The target is a predicted bacterial lipoprotein of the COG4315 family.

Target sequence: MKAANLAGLLLGAITGACGSVAPTVEPPKMAAIERAPGFVDARGMTLYVYDRDAPNQSNCDGLCAVFWPPLTASASSRPPAGWSLAARNDGSKQWAYQGRPLYTWTGDRKPGEGTGDGVDGVWQIARP

Starting binder: MKKIIEALKYIIKHIPKDGPNYRSMKRRVERIIRRLERKEISSEEALERMEEIAIELGVEMMRGGASEEEVEKLYNKLLEKLD

A model of the two together, with the target as the first chain:
């Protein structure tokens, strides 16, 4: 058997395990992150926004999504004011705050960490 | 087996030496190499473990200031070694 493409191995081997959590019906909640309020997922992990996204449109696919797994929303979600559902290319829905799609960061290991802030100059902690 | 070991050695070469996880990552890669040479794990398992460490390498590179494009170039080089 030929060695598989590493990009394919990364995507295939971590499908469902790439830091994704089950889609949620309700928007993410706030917690203290580095002494200021920010949004966290259901596990308490810090959420981020990406400067190269468009309103309600993710531009983080492929390898980007390996490092920055999207915060998926249930198709049945009814977003409250200030929240929306961004469509992804695979048809899944992603939580967005004020039109900015939300992600976790694979480099964070435990709740309260915000180590993705400033990465590549285009990633920021998602704050109210 | 030989290409996998070569790729694993390439990963060690690129772990940021001044990063907080250098020693632990290096030890983990060296263990994979030893277990593969001793046939304690399969090539398939070694590839899975290599993939996990390659993701961690990408994270450490970006924490140290590397761009995603630089990480992708490293991953393409790893793929060339496996092909």

Nothing here was measured in an experiment: all structures and binding effects are computed predictions.

## Step 1: Positions 56, 66 and 70

What happens when the binder's Glu56 goes to Asp, Ala66 to Lys and Glu70 to Ala?

The design is predicted to bind better and becomes the reference, the best so far, on which further edits build. None of these positions steadily touches the target before or after, and binder Arg63 loses its hydrogen bonds to target Gly107 and Thr115. The contacts do not explain the gain.

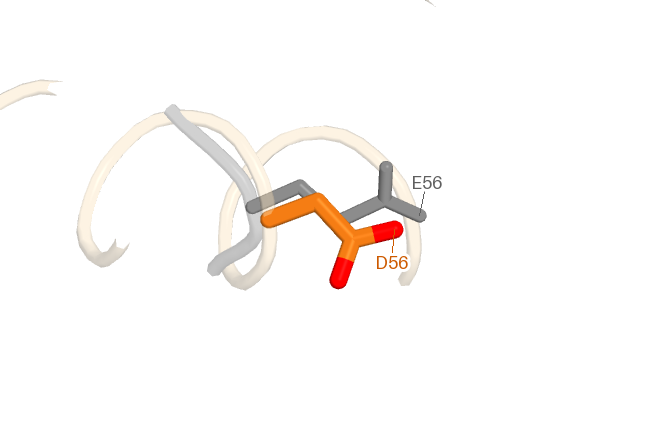
Glu56 to Asp, with the old side chain gray and the new orange; target residues, blue in close-ups, are too distant to appear. Dashes in these pictures mark polar contacts in a single prediction; the text follows the consensus of the predictions, so the two can differ.

## Step 2: Positions 59 and 79

How does the binder fare with Val59 to Lys and Leu79 to Trp?

It is predicted to bind far worse, with no reliable placement on the target. In the reference, Val59 nestles against target Phe67, Trp105, Thr106 and Gly107, while Leu79 meets target Leu6. Burying a charge beside aromatic rings is probably costly, though the bulky tryptophan may contribute.

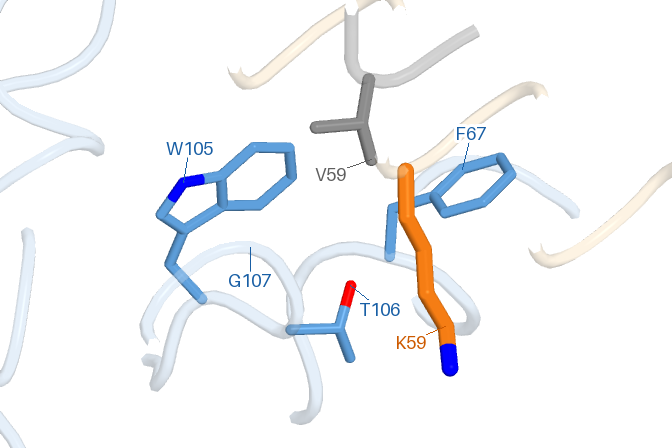
Val59 to Lys, with target Phe67, Trp105, Thr106 and Gly107.

## Step 3: Positions 68, 72 and 79

What comes of Glu68 to Arg, Glu72 to Lys and Leu79 to Phe, all in the binder's fourth helix?

Predicted binding is far worse, so the reference stays. Arg68 still touches target Cys64 but loses glutamate's hydrogen bond to that backbone and its contact with target Leu63. Lys72 and Phe79 keep their predecessors' partners, making position 68 the likeliest cause.

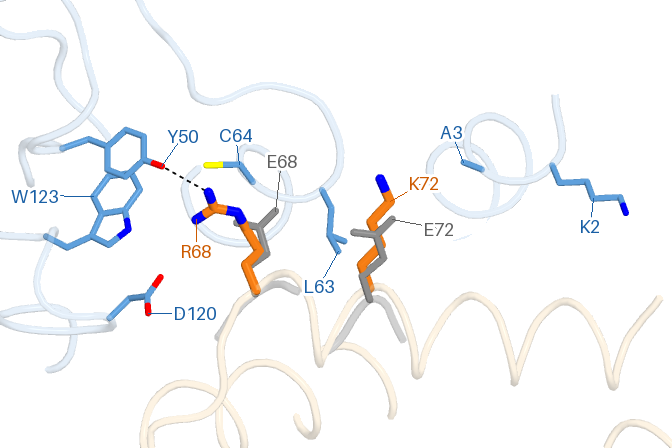
Glu68 to Arg and Glu72 to Lys, near target Leu63, Cys64 and Asp120.

## Step 4: Positions 50 and 68

What if the binder takes Met50 to Leu and Glu68 to Phe?

This pair is predicted to bind better and is carried forward. Phe68 keeps contact with target Leu63 and Cys64 and adds Phe67. The hydrogen bond to Cys64 goes, but Phe68's backbone forms one with target Asp120, and binder Met62 reaches target Val119. Position 50 has no steady contact, so the gain plausibly comes from covering a hydrophobic patch with a nonpolar ring.

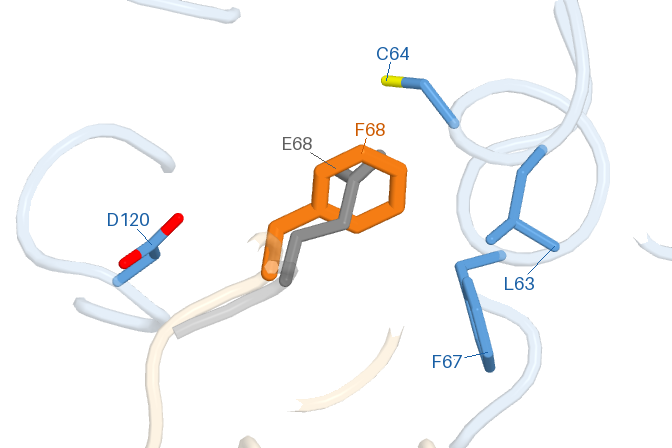
Glu68 to Phe, with target Leu63, Cys64, Phe67 and Asp120.

## Step 5: Positions 44, 50 and 79

How do Glu44 to Thr, Leu50 to Phe and Leu79 to Tyr affect the binder?

It is predicted to bind about as well, and the reference stands. Tyr79 keeps target Leu6 and adds Met1, while binder Glu72 gains target Ala3. Positions 44 and 50 remain off the interface. Extra contact near the target's chain end seems to offer little.

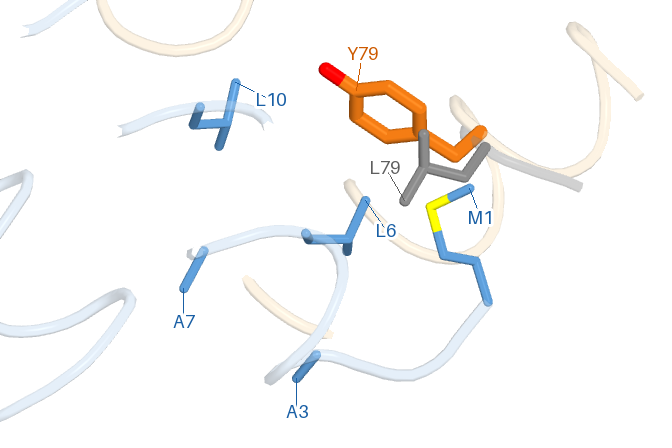
Leu79 to Tyr, with target Met1, Ala3, Leu6, Ala7 and Leu10.

## Step 6: Charges at 50 and 68

What follows from Leu50 to Asp and Phe68 to Lys in the binder?

The variant is predicted to bind far worse and is dropped. Lys68 retains only target Cys64, giving up Leu63, Phe67 and the hydrogen bond to Asp120. A charged side chain probably suits this oily patch poorly. Asp50 makes no steady target contact but could destabilize its own helix.

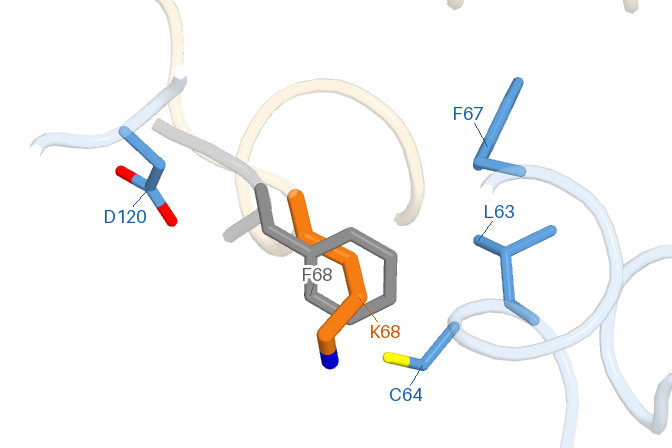
Phe68 to Lys, with target Leu63, Cys64, Phe67 and Asp120.

## Step 7: Positions 58 and 63

What do Gly58 to Arg and Arg63 to Tyr do in the binder's third helix?

They make predicted binding far worse, leave no dependable bound arrangement and are discarded. Gly58 only grazes target Phe67 in the reference, as Arg63 does target Trp105, Gly107 and Thr115. There may be no room for a side chain at 58, though neither edit is tested alone.

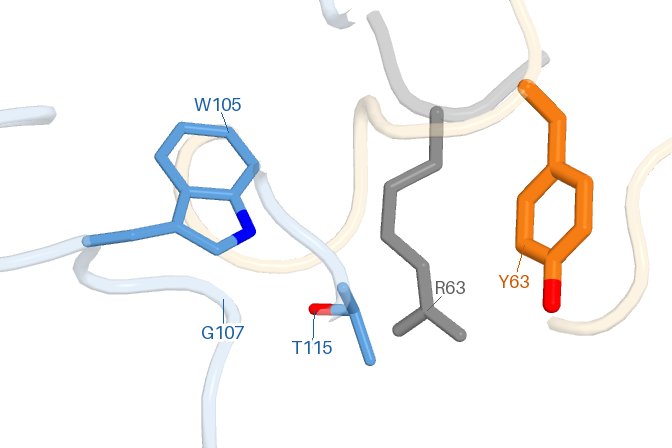
Arg63 to Tyr, overlaid on the reference pose, with target Trp105, Gly107 and Thr115.

## Step 8: Positions 51, 68 and 75

How does the binder respond to Glu51 to Tyr, Phe68 to Pro and Tyr75 to Leu?

It is predicted to bind worse, so the reference holds. The binder shifts, and Tyr51 lies against target Leu9 and Leu10, but Pro68 leaves the hydrophobic patch and meets only target Asp120. Leu75 keeps target Phe67 while trading Leu10 and Leu63 for Leu6. Lost packing along the fourth helix probably outweighs the additions.

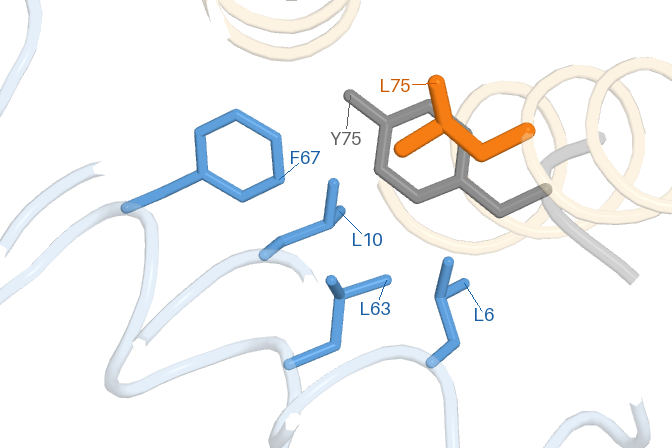
Tyr75 to Leu, with target Leu6, Leu10, Leu63 and Phe67.

## Step 9: Positions 66 and 68

What about the binder edits Lys66 to Ser and Phe68 to Leu?

Predicted binding is essentially unchanged, and neither is kept. Leu68 still covers target Leu63, Cys64 and Phe67, although the backbone hydrogen bond to target Asp120 disappears, as does Lys66's faint touch there. This suggests that hydrophobic coverage matters more than the ring or that bond.

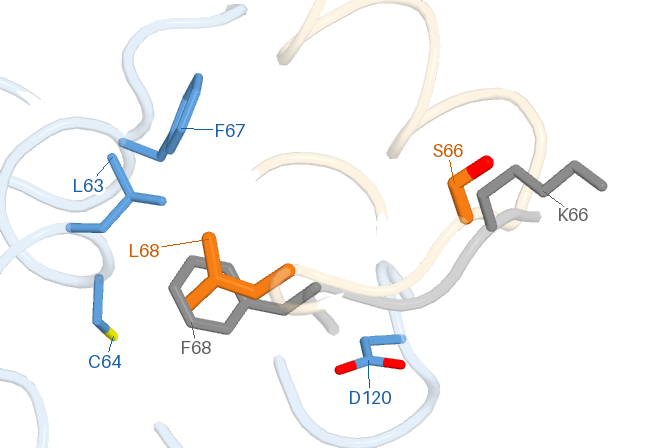
Phe68 to Leu and Lys66 to Ser, with target Leu63, Cys64, Phe67 and Asp120.

## Step 10: Positions 19 and 75

Where do Gly19 to Ser and Tyr75 to Phe take the binder?

The result is predicted to bind better and becomes the reference. Without the hydroxyl, Phe75 keeps target Leu63 and Phe67 but releases Leu10, while binder Ile55 gains target Phe67. A wholly nonpolar ring may fit these neighbours better, although Ser19, in a loop without steady target contact, could also contribute.

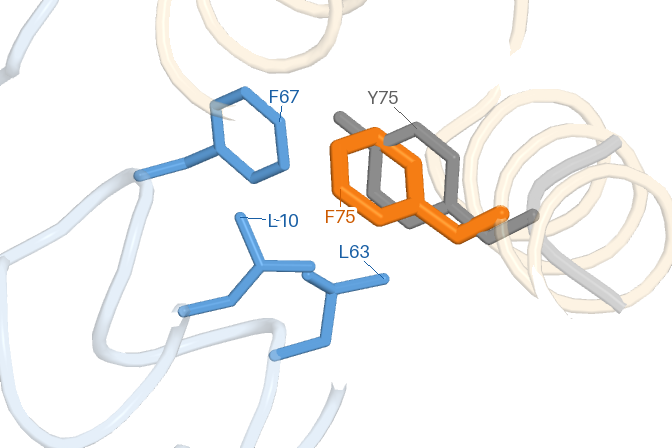
Tyr75 to Phe, with target Leu10, Leu63 and Phe67.

## Step 11: Positions 63 and 68

What is the effect of Arg63 to Met and Phe68 to Tyr on the binder?

It is predicted to bind about the same, leaving the reference in place. Met63 rests against target Trp105 and Thr115, where arginine only brushes Trp105. Tyr68 loses target Phe67 but adds a hydrogen bond to the backbone of target Cys64. These changes may offset one another.

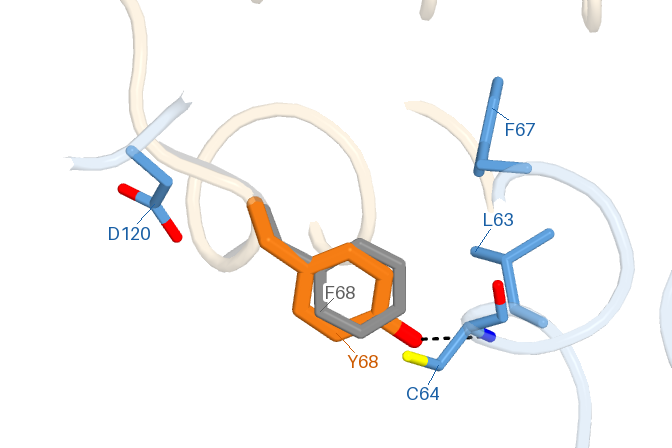
Phe68 to Tyr, with target Leu63, Cys64, Phe67 and Asp120.

## Step 12: Positions 51, 68 and 82

What if the binder combines Glu51 to Leu, Phe68 to Lys and Leu82 to Tyr?

The combination is predicted to bind far worse and is set aside. As the binder moves, Leu51 adds target Leu10 and Ala13 to Leu9, but Lys68 merely skims target Asp120 and Tyr82 loses target Leu6. As in step 6, lysine accompanies a large drop, again suggesting that the patch needs nonpolar cover.

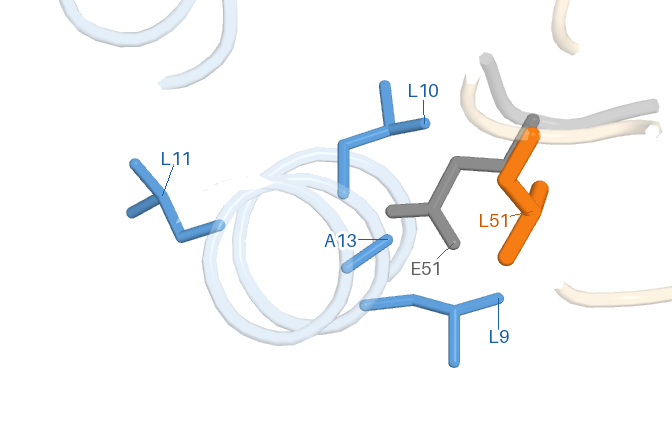
Glu51 to Leu, with target Leu9, Leu10, Leu11 and Ala13.

## Step 13: Valines at 58 and 82

How does a binder with Gly58 to Val and Leu82 to Val compare?

Its predicted binding is far worse, and the reference remains. Val58 presses against target Phe67, but binder Val59 and Met62 lose that ring, and binder Ile55 loses target Val66. Together with step 7, this suggests that bulk at 58 wedges the surfaces apart. Val82 also loses target Leu6, which may add to the cost.

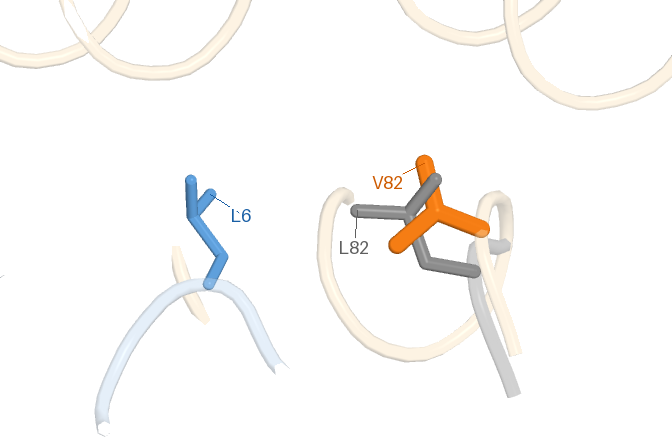
Leu82 to Val, with target Leu6.

## Step 14: Positions 72 and 79

What results from the binder edits Glu72 to Ile and Leu79 to Arg?

The design is predicted to bind much as before and is not adopted. Position 72 stays marginal to target Leu63. With the binder repositioned, Arg79 exchanges target Leu6 and Ala7 for Leu10 and a hydrogen bond to the Leu9 backbone, apparently an even trade.

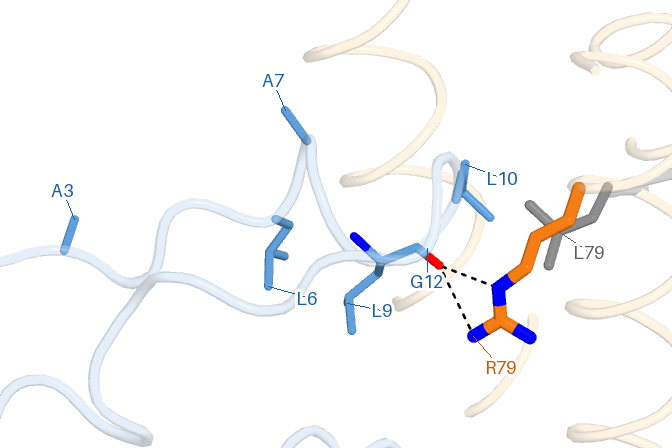
Leu79 to Arg, near target Leu6, Ala7, Leu9 and Leu10.

## Step 15: Positions 62 and 67

How do Met62 to Tyr and Ser67 to Leu play out in the binder?

It is predicted to bind far worse, with no trustworthy position on the target, so both are dropped. The reference's flexible Met62 fits among target Phe67, Trp105 and Val119, where a rigid ring may clash. Ser67 hardly reaches target Asp120, but replacing it could disturb the loop before the fourth helix.

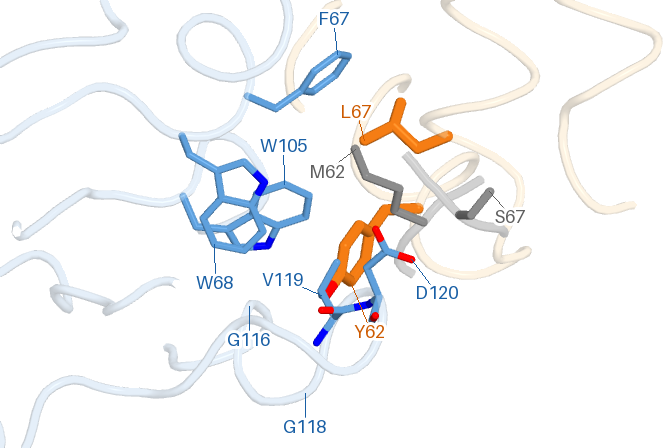
Met62 to Tyr and Ser67 to Leu, overlaid on the reference pose, near target Phe67, Trp105, Val119 and Asp120.

## Step 16: Positions 72 and 79 again

What happens to the binder with Glu72 to Arg and Leu79 to Phe?

Predicted binding stays about level, and the reference is retained. Arg72 makes fuller contact with target Leu63, while Phe79 keeps target Ala7 and swaps Leu6 for Leu10. Both positions appear to tolerate varied chemistry.

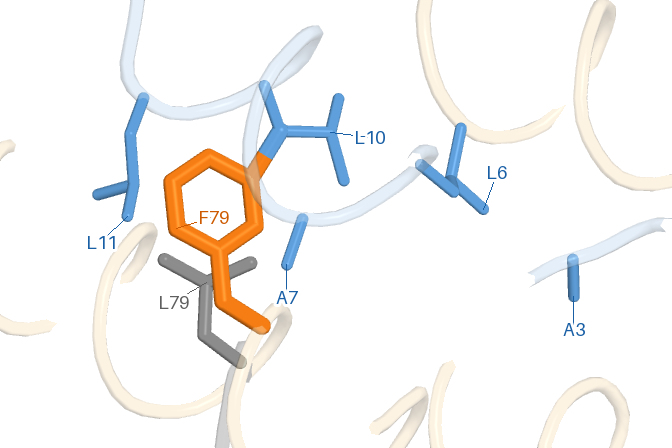
Leu79 to Phe, near target Leu6, Ala7 and Leu10.

## What the target wants

The best design comes from step 10 and is predicted to bind far better than the start. It carries Gly19 to Ser, Met50 to Leu, Glu56 to Asp, Ala66 to Lys, Glu68 to Phe, Glu70 to Ala and Tyr75 to Phe.

Final binder: MKKIIEALKYIIKHIPKDSPNYRSMKRRVERIIRRLERKEISSEEALERLEEIAIDLGVEMMRGGKSFEAVEKLFNKLLEKLD

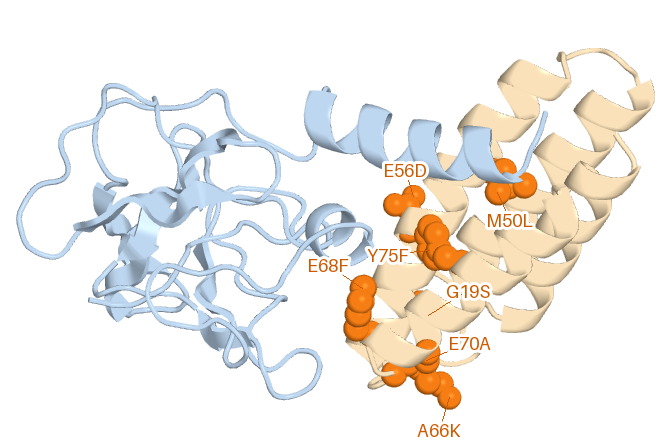
The final complex, with the target pale blue, the binder pale orange and side chains that differ from the start as orange spheres.

The predictions favor a nonpolar cluster around target Phe67: aliphatic Ile55 and Val59, flexible Met62, Val71, and Phe68 and Phe75 on the binder. Leucine or tyrosine also appears acceptable at 68. Binder Glu51, Leu79 and Leu82 meet the target's N-terminal helix, and positions 72 and 79 allow considerable variety.

Because edits came in groups, individual causes remain inferences. Still, the predictions favor keeping the binder's Gly58 and Leu82, and avoiding a charge at 59, a large ring at 62, and lysine, arginine or proline at 68.